Substitutions in a nanobody against a DUF4286 domain-containing protein

Target, a DUF4286 domain-containing protein from Planctomycetota: MAIAYTVTARFEDLDVAEEFVHWLRHGHMQDVMKGGADRAEVVRWNEPEEELHTVTVRYRFPDRSTFDEYLDAHAPILQEEGAERFPPSRGVLFSRTVGVIMLPQQD

Starting nanobody, numbered sequentially along the chain: QVQLVESGGGLVQAGGSLRLSCAASGITLGLYIMAWYRQDPGKQRALVARIFMTGRTRYDDSVKGRFTISRDNAKNTVHLQMNSLKPEDTAVYYCNAFSLPDLRHYWGQGTQVTVSS

Predicted starting complex, target first:
Amino acid sequence: MAIAYTVTARFEDLDVAEEFVHWLRHGHMQDVMKGGADRAEVVRWNEPEEELHTVTVRYRFPDRSTFDEYLDAHAPILQEEGAERFPPSRGVLFSRTVGVIMLPQQD
Amino acid sequence: QVQLVESGGGLVQAGGSLRLSCAASGITLGLYIMAWYRQDPGKQRALVARIFMTGRTRYDDSVKGRFTISRDNAKNTVHLQMNSLKPEDTAVYYCNAFSLPDLRHYWGQGTQVTVSS
């Protein structure tokens, strides 16, 4: 069963959020795909709170073993690169969730 | 467990000053957006001042130039310096910590500020 790996980033400043989306689209998402993800998408959320900006990045891994290999071999370096560029002192914090993708039942 | 304890409230004459303090435990305060809110009887809590993780601040228009929010990360405290107090500043004041990753608010018990004319 395919795995969804979601990174949620919340920002105090719009300019930092825009820099993060640019960084994601121009190399980082492709590096995660080289590590085993077969789909990637970044979403800018419409937020009613004008002081906060939310970005989610969702990756699909084809199965659990592919995701486990990503976590073991690729994630430490890629997460370190993100943490160095976007530390909490820039007004951003991350959260990460993992789930199993459940598709509509086909008849 | 998150605990926020306010202190420094009391009775003061108009034109006077008070300094509110909020001591945090169970959290690293520098990883939260901190704020002071006020509540009048029968009303919802209203934002007074906020300090972001970057150190940037925001104030309600009615307190700009009179109140100053500050944070001491080493002591895990946040403060509200309240100058040039007016009778309309009378309210219960609450310390608030906002968790950016999960969008949760944590509240203190409140401290009464009473400004007499």

All structures and binding outcomes here are computational predictions, and none has been measured.

Mutant 1. L100Y, in CDR3, is predicted to weaken binding greatly. The binder's Leu100 packs against target Arg10 and Leu52, whereas the tyrosine mutant cannot be placed reliably on the target. The loop, as it stands, may not accommodate the larger side chain. The starting design remains the template, the best design so far, on which the next mutant is built.

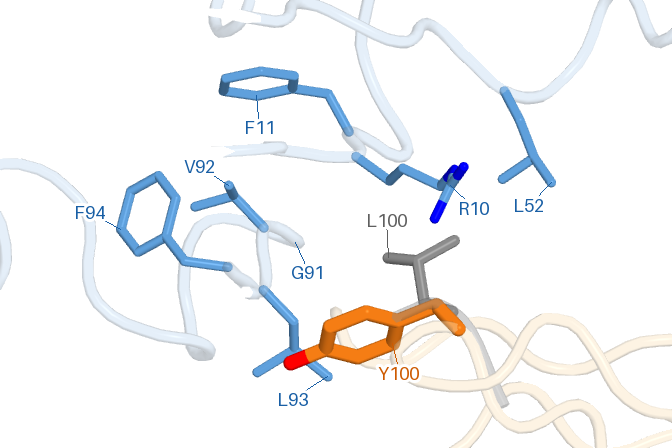
L100Y laid onto the template's pose near target Arg10, Leu52 and Leu93, with the old side chain gray, the new one orange and target residues blue. Each close-up shows one of several predicted models, with close polar atoms joined by dashes; the text counts only contacts that most of the models share.

Mutant 2. L100F lowers predicted affinity. Leucine's packing on target Arg10 and Leu52 again gives way to an uncertain pose. Phenylalanine lacks tyrosine's hydroxyl, so the ring itself seems awkward in this template.

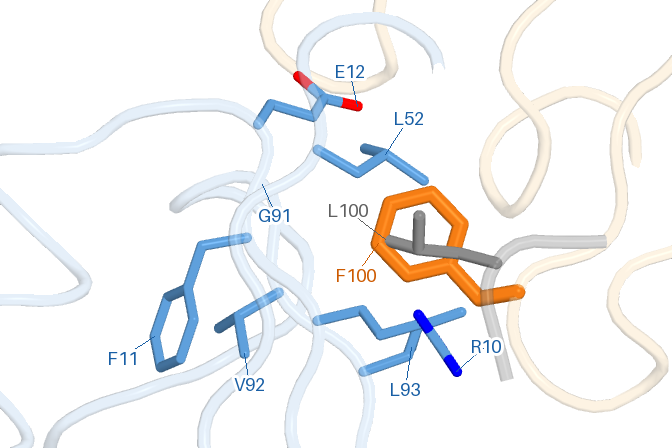
L100F beside target Arg10, Glu12, Leu52 and Leu93.

Mutant 3. I33K, in CDR1, is predicted to weaken binding. The binder's Ile33 rests against target Glu12. Lysine could in principle pair with that acid, but no dependable binding mode emerges. A compact, nonpolar side chain may fit here better than a flexible, charged one.

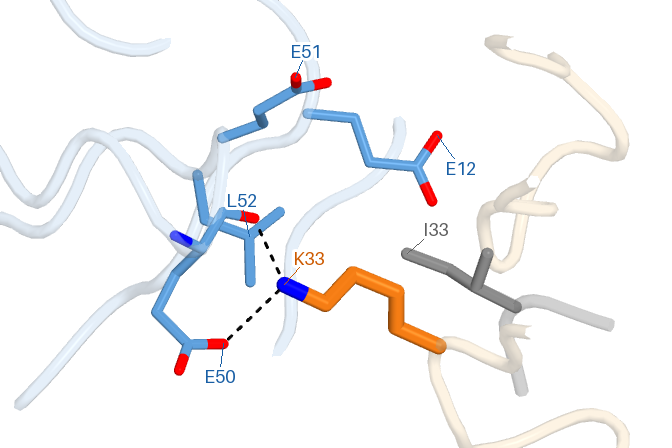
I33K with target Glu12, Glu50, Glu51 and Leu52.

Mutant 4. With R50L, in CDR2, predicted affinity is much lower. The binder's Arg50 forms salt bridges with Glu49 and Glu51 in an acidic target loop. Leucine cannot make these, and the mutant has no well-defined pose, suggesting that the charge pairing helps anchor the nanobody.

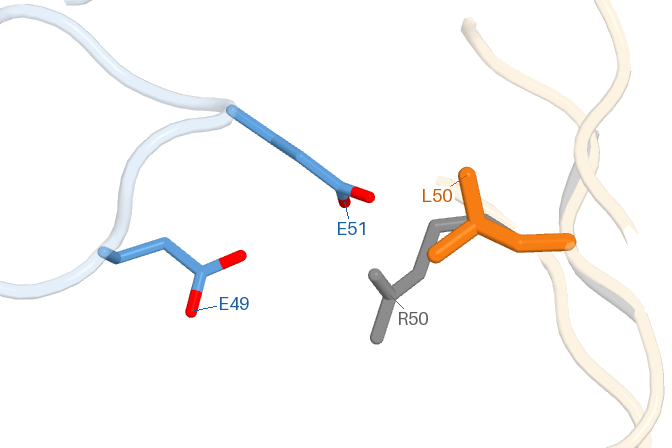
R50L opposite target Glu49 and Glu51.

Mutant 5. P101L, in CDR3, is predicted to strengthen binding. Like the proline, the binder's Leu101 makes a backbone hydrogen bond to target Arg10 and packs on target Leu93, both strand residues. The gain is next door, where the binder's Leu100 adds its own backbone hydrogen bond to Arg10. Removing proline's constraining ring probably lets the loop settle against the strand. This mutant becomes the template.

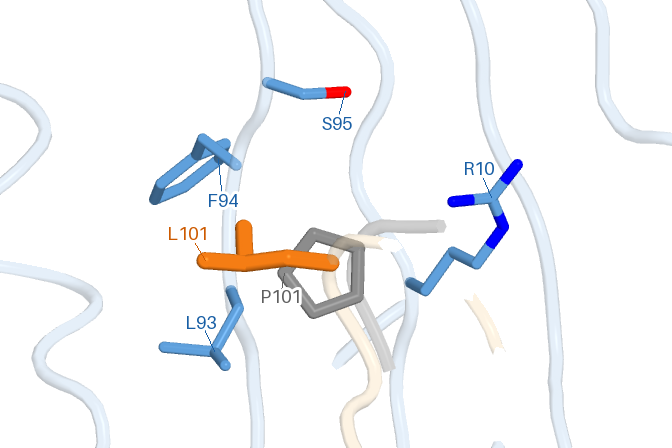
P101L alongside target Arg10, Leu93, Phe94 and Ser95.

Mutant 6. F52S in CDR2 and L103G in CDR3 together cut predicted affinity sharply. In the template, the binder's Phe52 lies against target Glu12 and its Leu103 against target Arg10. With both shrunk, the modelled complex is unreliable. Lost packing is a likely cause, though neither substitution can be singled out.

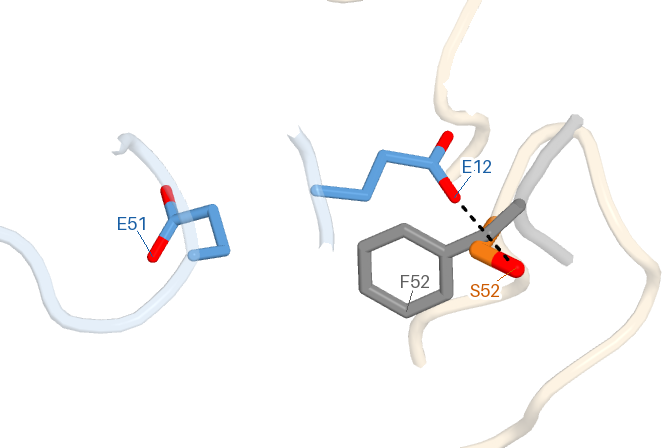
F52S near target Glu12 and Glu51.

Mutant 7. Predicted affinity is lower with R56I, in CDR2. The binder's Arg56 forms a salt bridge with target Asp13, while isoleucine finds no lasting contact. A short, uncharged side chain presumably has little to offer this acidic spot.

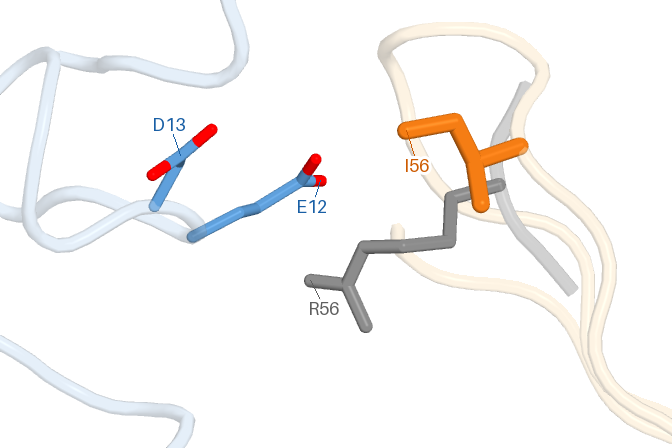
R56I next to target Glu12 and Asp13.

Mutant 8. L100Y, now on the template carrying Leu101, is predicted to strengthen binding greatly. The binder's Tyr100 keeps the backbone hydrogen bond to target Arg10 and the packing on Leu93. It stops packing on Arg10, but adds a hydrogen bond to target Glu12 and packs against Glu12 and Leu52.

The surroundings shift too. The binder's Arg50 gains a salt bridge with target Glu50, its Phe52 meets target Glu51, and its Ile33 moves from target Glu12 to Leu52. The binder's Leu31 leaves target Pro88, and its Met53 stops packing on Glu12. This design differs from mutant 1 only by P101L, so the tyrosine's value depends on its neighbor, probably because the freer loop can seat the ring. It becomes the template.

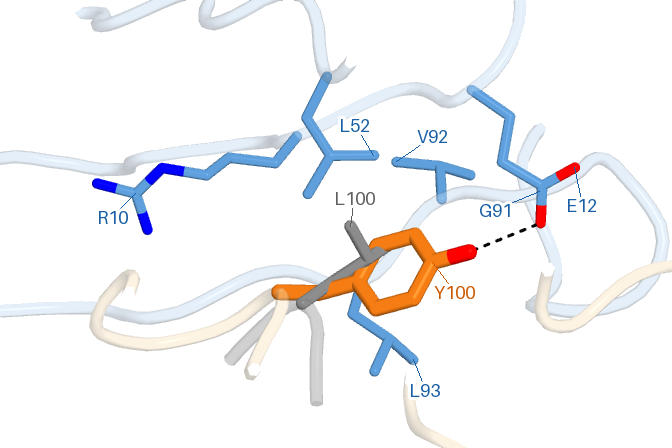
L100Y among target Arg10, Glu12, Leu52 and Leu93.

Mutant 9. R58K in CDR2, combined with F98L in CDR3, raises predicted affinity. The binder's Lys58 preserves arginine's salt bridge with target Glu51 and also packs against it. Its Leu98 touches only target Glu50, where phenylalanine also reached Glu49 and Leu52, and its His105 stops packing on Glu50. These contacts do not clearly explain the gain, and neither substitution can take the credit alone. Both join the template.

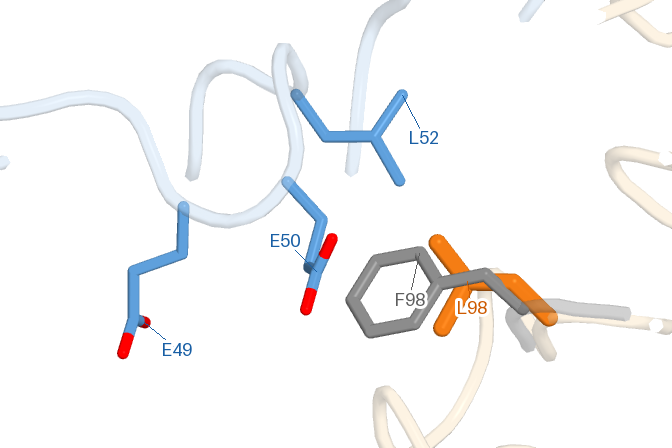
F98L facing target Glu49, Glu50 and Leu52.

Mutant 10. K58N is predicted to weaken binding. The binder's Lys58 both packs on and pairs with target Glu51, but the shorter, neutral asparagine holds no steady contact. The binder's Arg50 and Leu98 now lean on Glu51, while its Phe52 leaves it and other packing on the acidic loop is lost. Position 58 appears to need reach and positive charge.

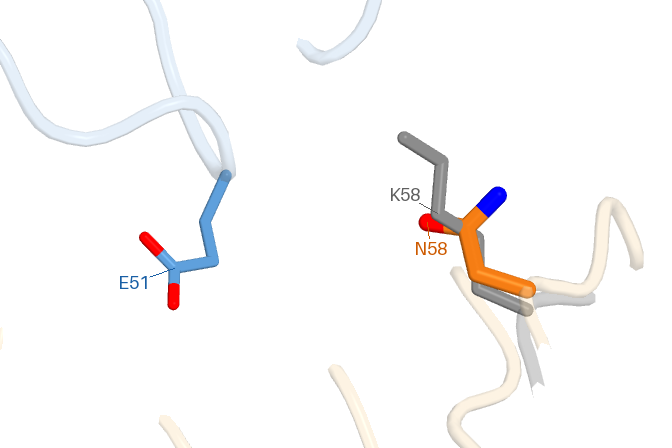
K58N with target Glu51.

Mutant 11. F52L gives a lower predicted affinity. The binder's Phe52 spans target Glu12 and Glu51, whereas leucine reaches only Glu12. The salt bridges from binder Arg50 to target Glu50 and from binder Lys58 to target Glu51 disappear, although binder Arg56 regains its bridge to target Asp13. The broad ring may help hold the acidic loop where those charges can meet.

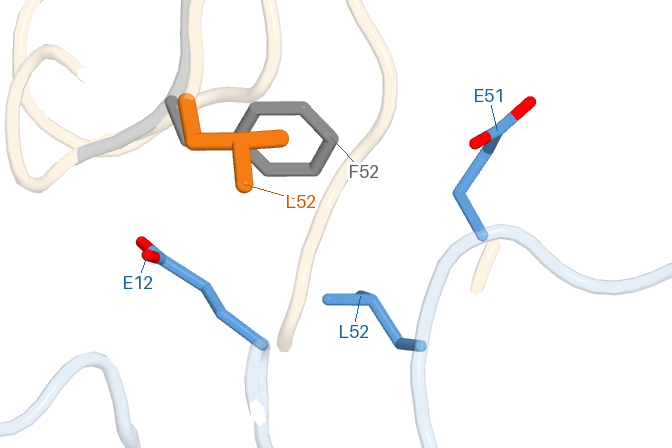
F52L near target Glu12, Glu51 and Leu52.

Mutant 12. Y100K with L103H, both in CDR3, is predicted to weaken binding severely. The pair removes the tyrosine that engages target Glu12, Leu52 and Leu93 and the leucine that lies on target Arg10 and Glu49. No trustworthy pose remains. Lysine may be ill suited to a partly nonpolar site near Arg10, but its effect cannot be separated from the histidine's.

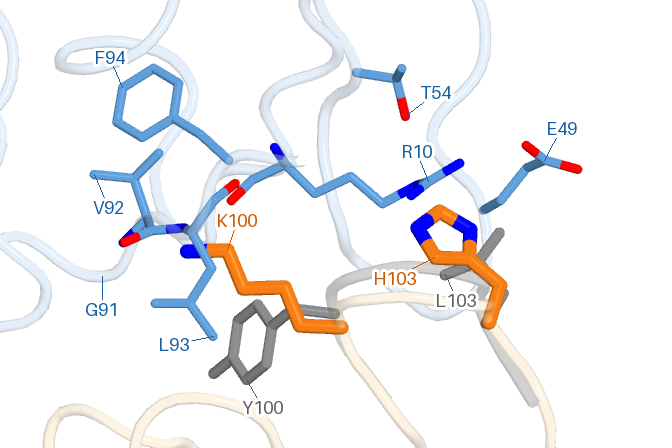
Y100K and L103H laid onto the template's pose, near target Arg10, Glu49 and Leu93.

Mutant 13. Predicted affinity falls with L103F. The binder's Phe103 retains leucine's packing on target Arg10 and Glu49 and extends it to Glu50 and Leu52. The contacts do not account for the decline, a reminder that touching more of the target need not mean fitting it better.

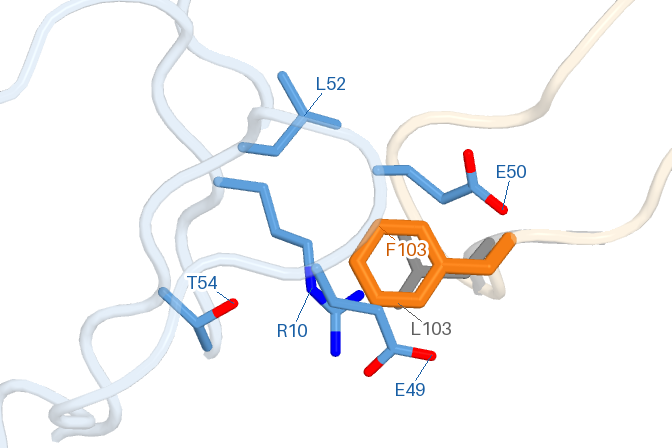
L103F beside target Arg10, Glu49, Glu50 and Leu52.

Mutant 14. L101F and H105S, both in CDR3, bring a large drop in predicted affinity. The binder's Phe101 keeps leucine's contacts with target Arg10 and Leu93 and also reaches Phe94. Its Ser105, however, loses histidine's hydrogen bond to target Glu50, and the salt bridges from binder Arg50 to Glu50 and binder Lys58 to Glu51 vanish. A looser hold on the acidic loop may outweigh the added packing, though either substitution could be responsible.

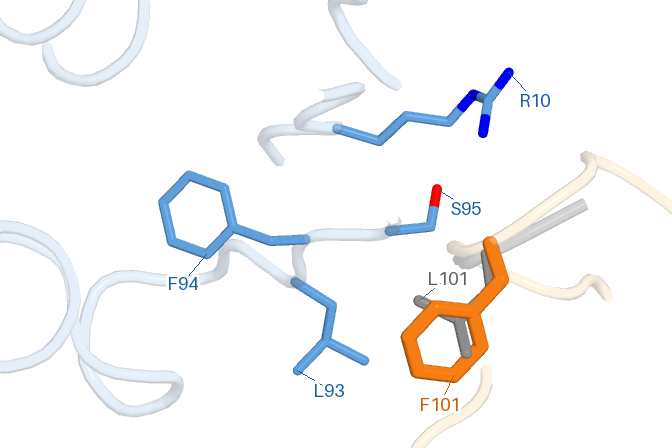
L101F alongside target Arg10, Leu93, Phe94 and Ser95.

Mutant 15. M53R, in CDR2, is predicted to weaken binding substantially. The binder's Met53 makes a backbone hydrogen bond to target Glu12 and lays its side chain across target Pro88, Gly91, Val92 and Leu93. With arginine, the nanobody's position becomes uncertain. This largely nonpolar patch probably cannot repay the cost of burying a charge.

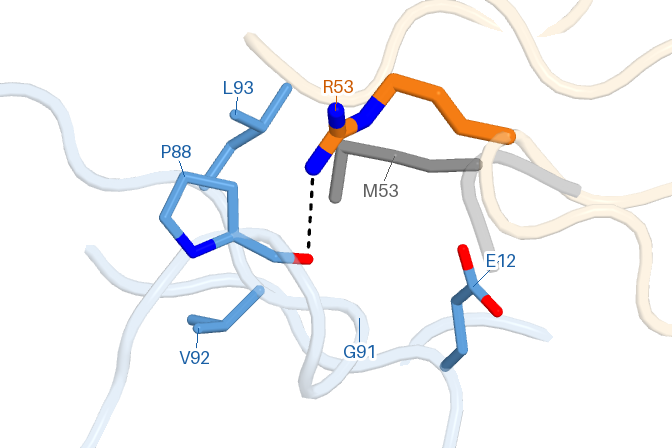
M53R with target Glu12, Pro88, Gly91, Val92 and Leu93.

Mutant 16. For T54K in CDR2 plus Y100Q in CDR3, predicted affinity is far lower. In the template, the binder's Thr54 and Tyr100 both hydrogen bond to target Glu12 and pack against it. The double mutant yields no convincing complex. Lysine and glutamine can also donate hydrogen bonds, so shape may matter as much as polarity, but their separate effects are unknown.

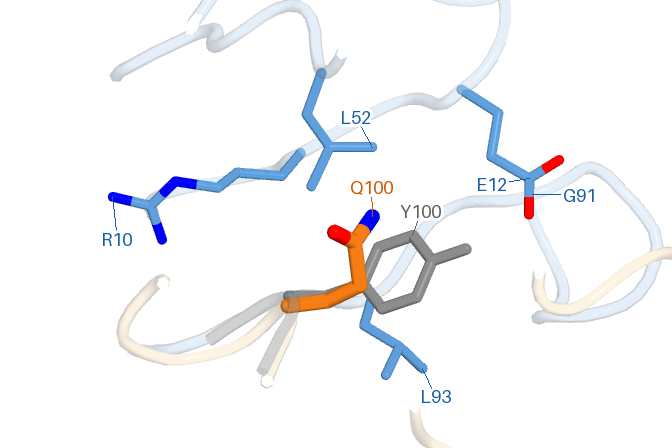
Y100Q laid onto the template's pose, near target Arg10, Glu12, Leu52 and Leu93.

Mutant 17. M53L together with L103G is predicted to weaken binding markedly. The binder's Leu53 still covers target Pro88, Gly91 and Leu93, but loses Val92 and the backbone hydrogen bond to Glu12. Its Gly103 only grazes target Arg10 and no longer reaches Glu49. Binder Thr54 also loses its backbone bond to Glu12, and binder Arg50 its salt bridge to target Glu50. Scattered new packing apparently does not compensate, and the loss cannot be assigned to one substitution.

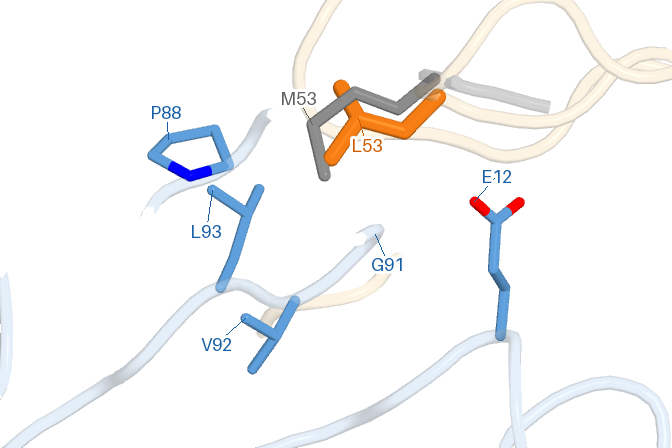
M53L near target Glu12, Pro88, Gly91, Val92 and Leu93.

Mutant 18. Y100L, which restores the original residue, lowers predicted affinity. The binder's Leu100 keeps the backbone hydrogen bond to target Arg10 and packs on Arg10, Leu52 and Leu93, but gives up tyrosine's hydrogen bond and packing with Glu12. Binder Ile33 and Met53 resume packing on Glu12, yet cannot supply a hydroxyl. This supports the idea that tyrosine helps by combining a polar bond with nonpolar packing.

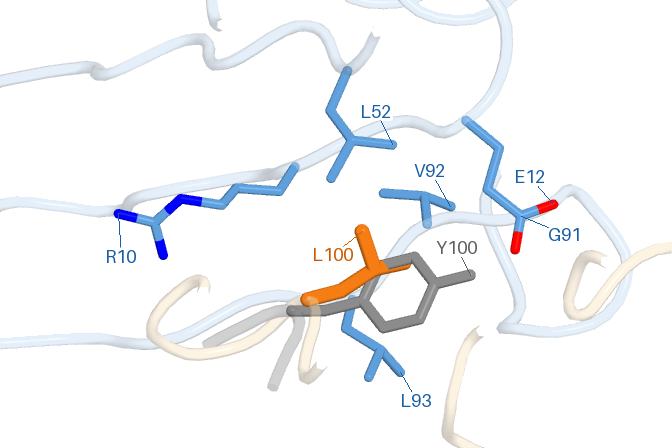
Y100L among target Arg10, Glu12, Leu52 and Leu93.

Mutant 19. F52N is predicted to weaken binding greatly. A small polar amide replaces the binder's ring between target Glu12 and Glu51, and the pose becomes doubtful. Since leucine here costs less, the position seems to need nonpolar bulk, best supplied by phenylalanine among the residues tried.

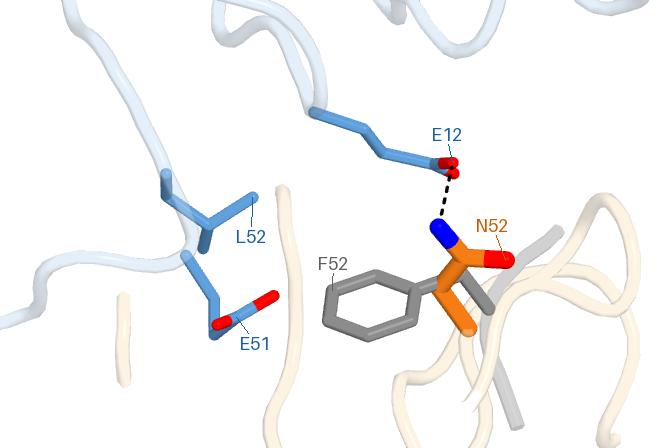
F52N near target Glu12, Glu51 and Leu52.

The best design overall is mutant 9, carrying R58K, F98L, L100Y and P101L. Its modelled interface is confident, and its predicted affinity is much higher than that of the starting nanobody.

Final sequence: QVQLVESGGGLVQAGGSLRLSCAASGITLGLYIMAWYRQDPGKQRALVARIFMTGRTKYDDSVKGRFTISRDNAKNTVHLQMNSLKPEDTAVYYCNALSYLDLRHYWGQGTQVTVSS

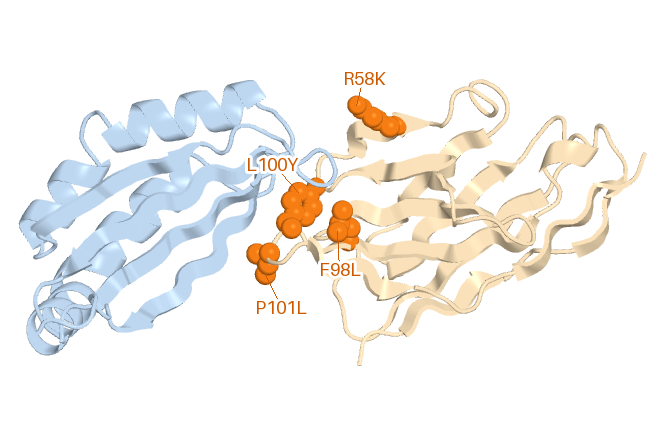
The whole final complex, with the target pale blue, the binder pale orange and side chains that differ from the start as orange spheres.

Against this target, the predictions favor a CDR3 backbone that hydrogen bonds to target Arg10, with tyrosine at binder position 100 reaching target Glu12, Leu52 and Leu93. That tyrosine is favored with leucine at 101 and disfavored beside proline. In CDR2, the binder's Met53 and Thr54 hold target Glu12, with the flexible, nonpolar methionine covering target Pro88 and Gly91 to Leu93, while the ring of binder Phe52 spans target Glu12 and Glu51.

The target's acidic loop, Glu49 to Glu51, is best met in these models by long, positive side chains at binder positions 50 and 58, with binder Leu98, Leu103 and His105 alongside. Arginine is also preferred to isoleucine at binder position 56, although its bridge to target Asp13 is absent from the final model. The predictions argue against removing those charges, adding positive charge at binder packing positions 33 or 53, shrinking binder Phe52, or enlarging binder Leu103 to phenylalanine.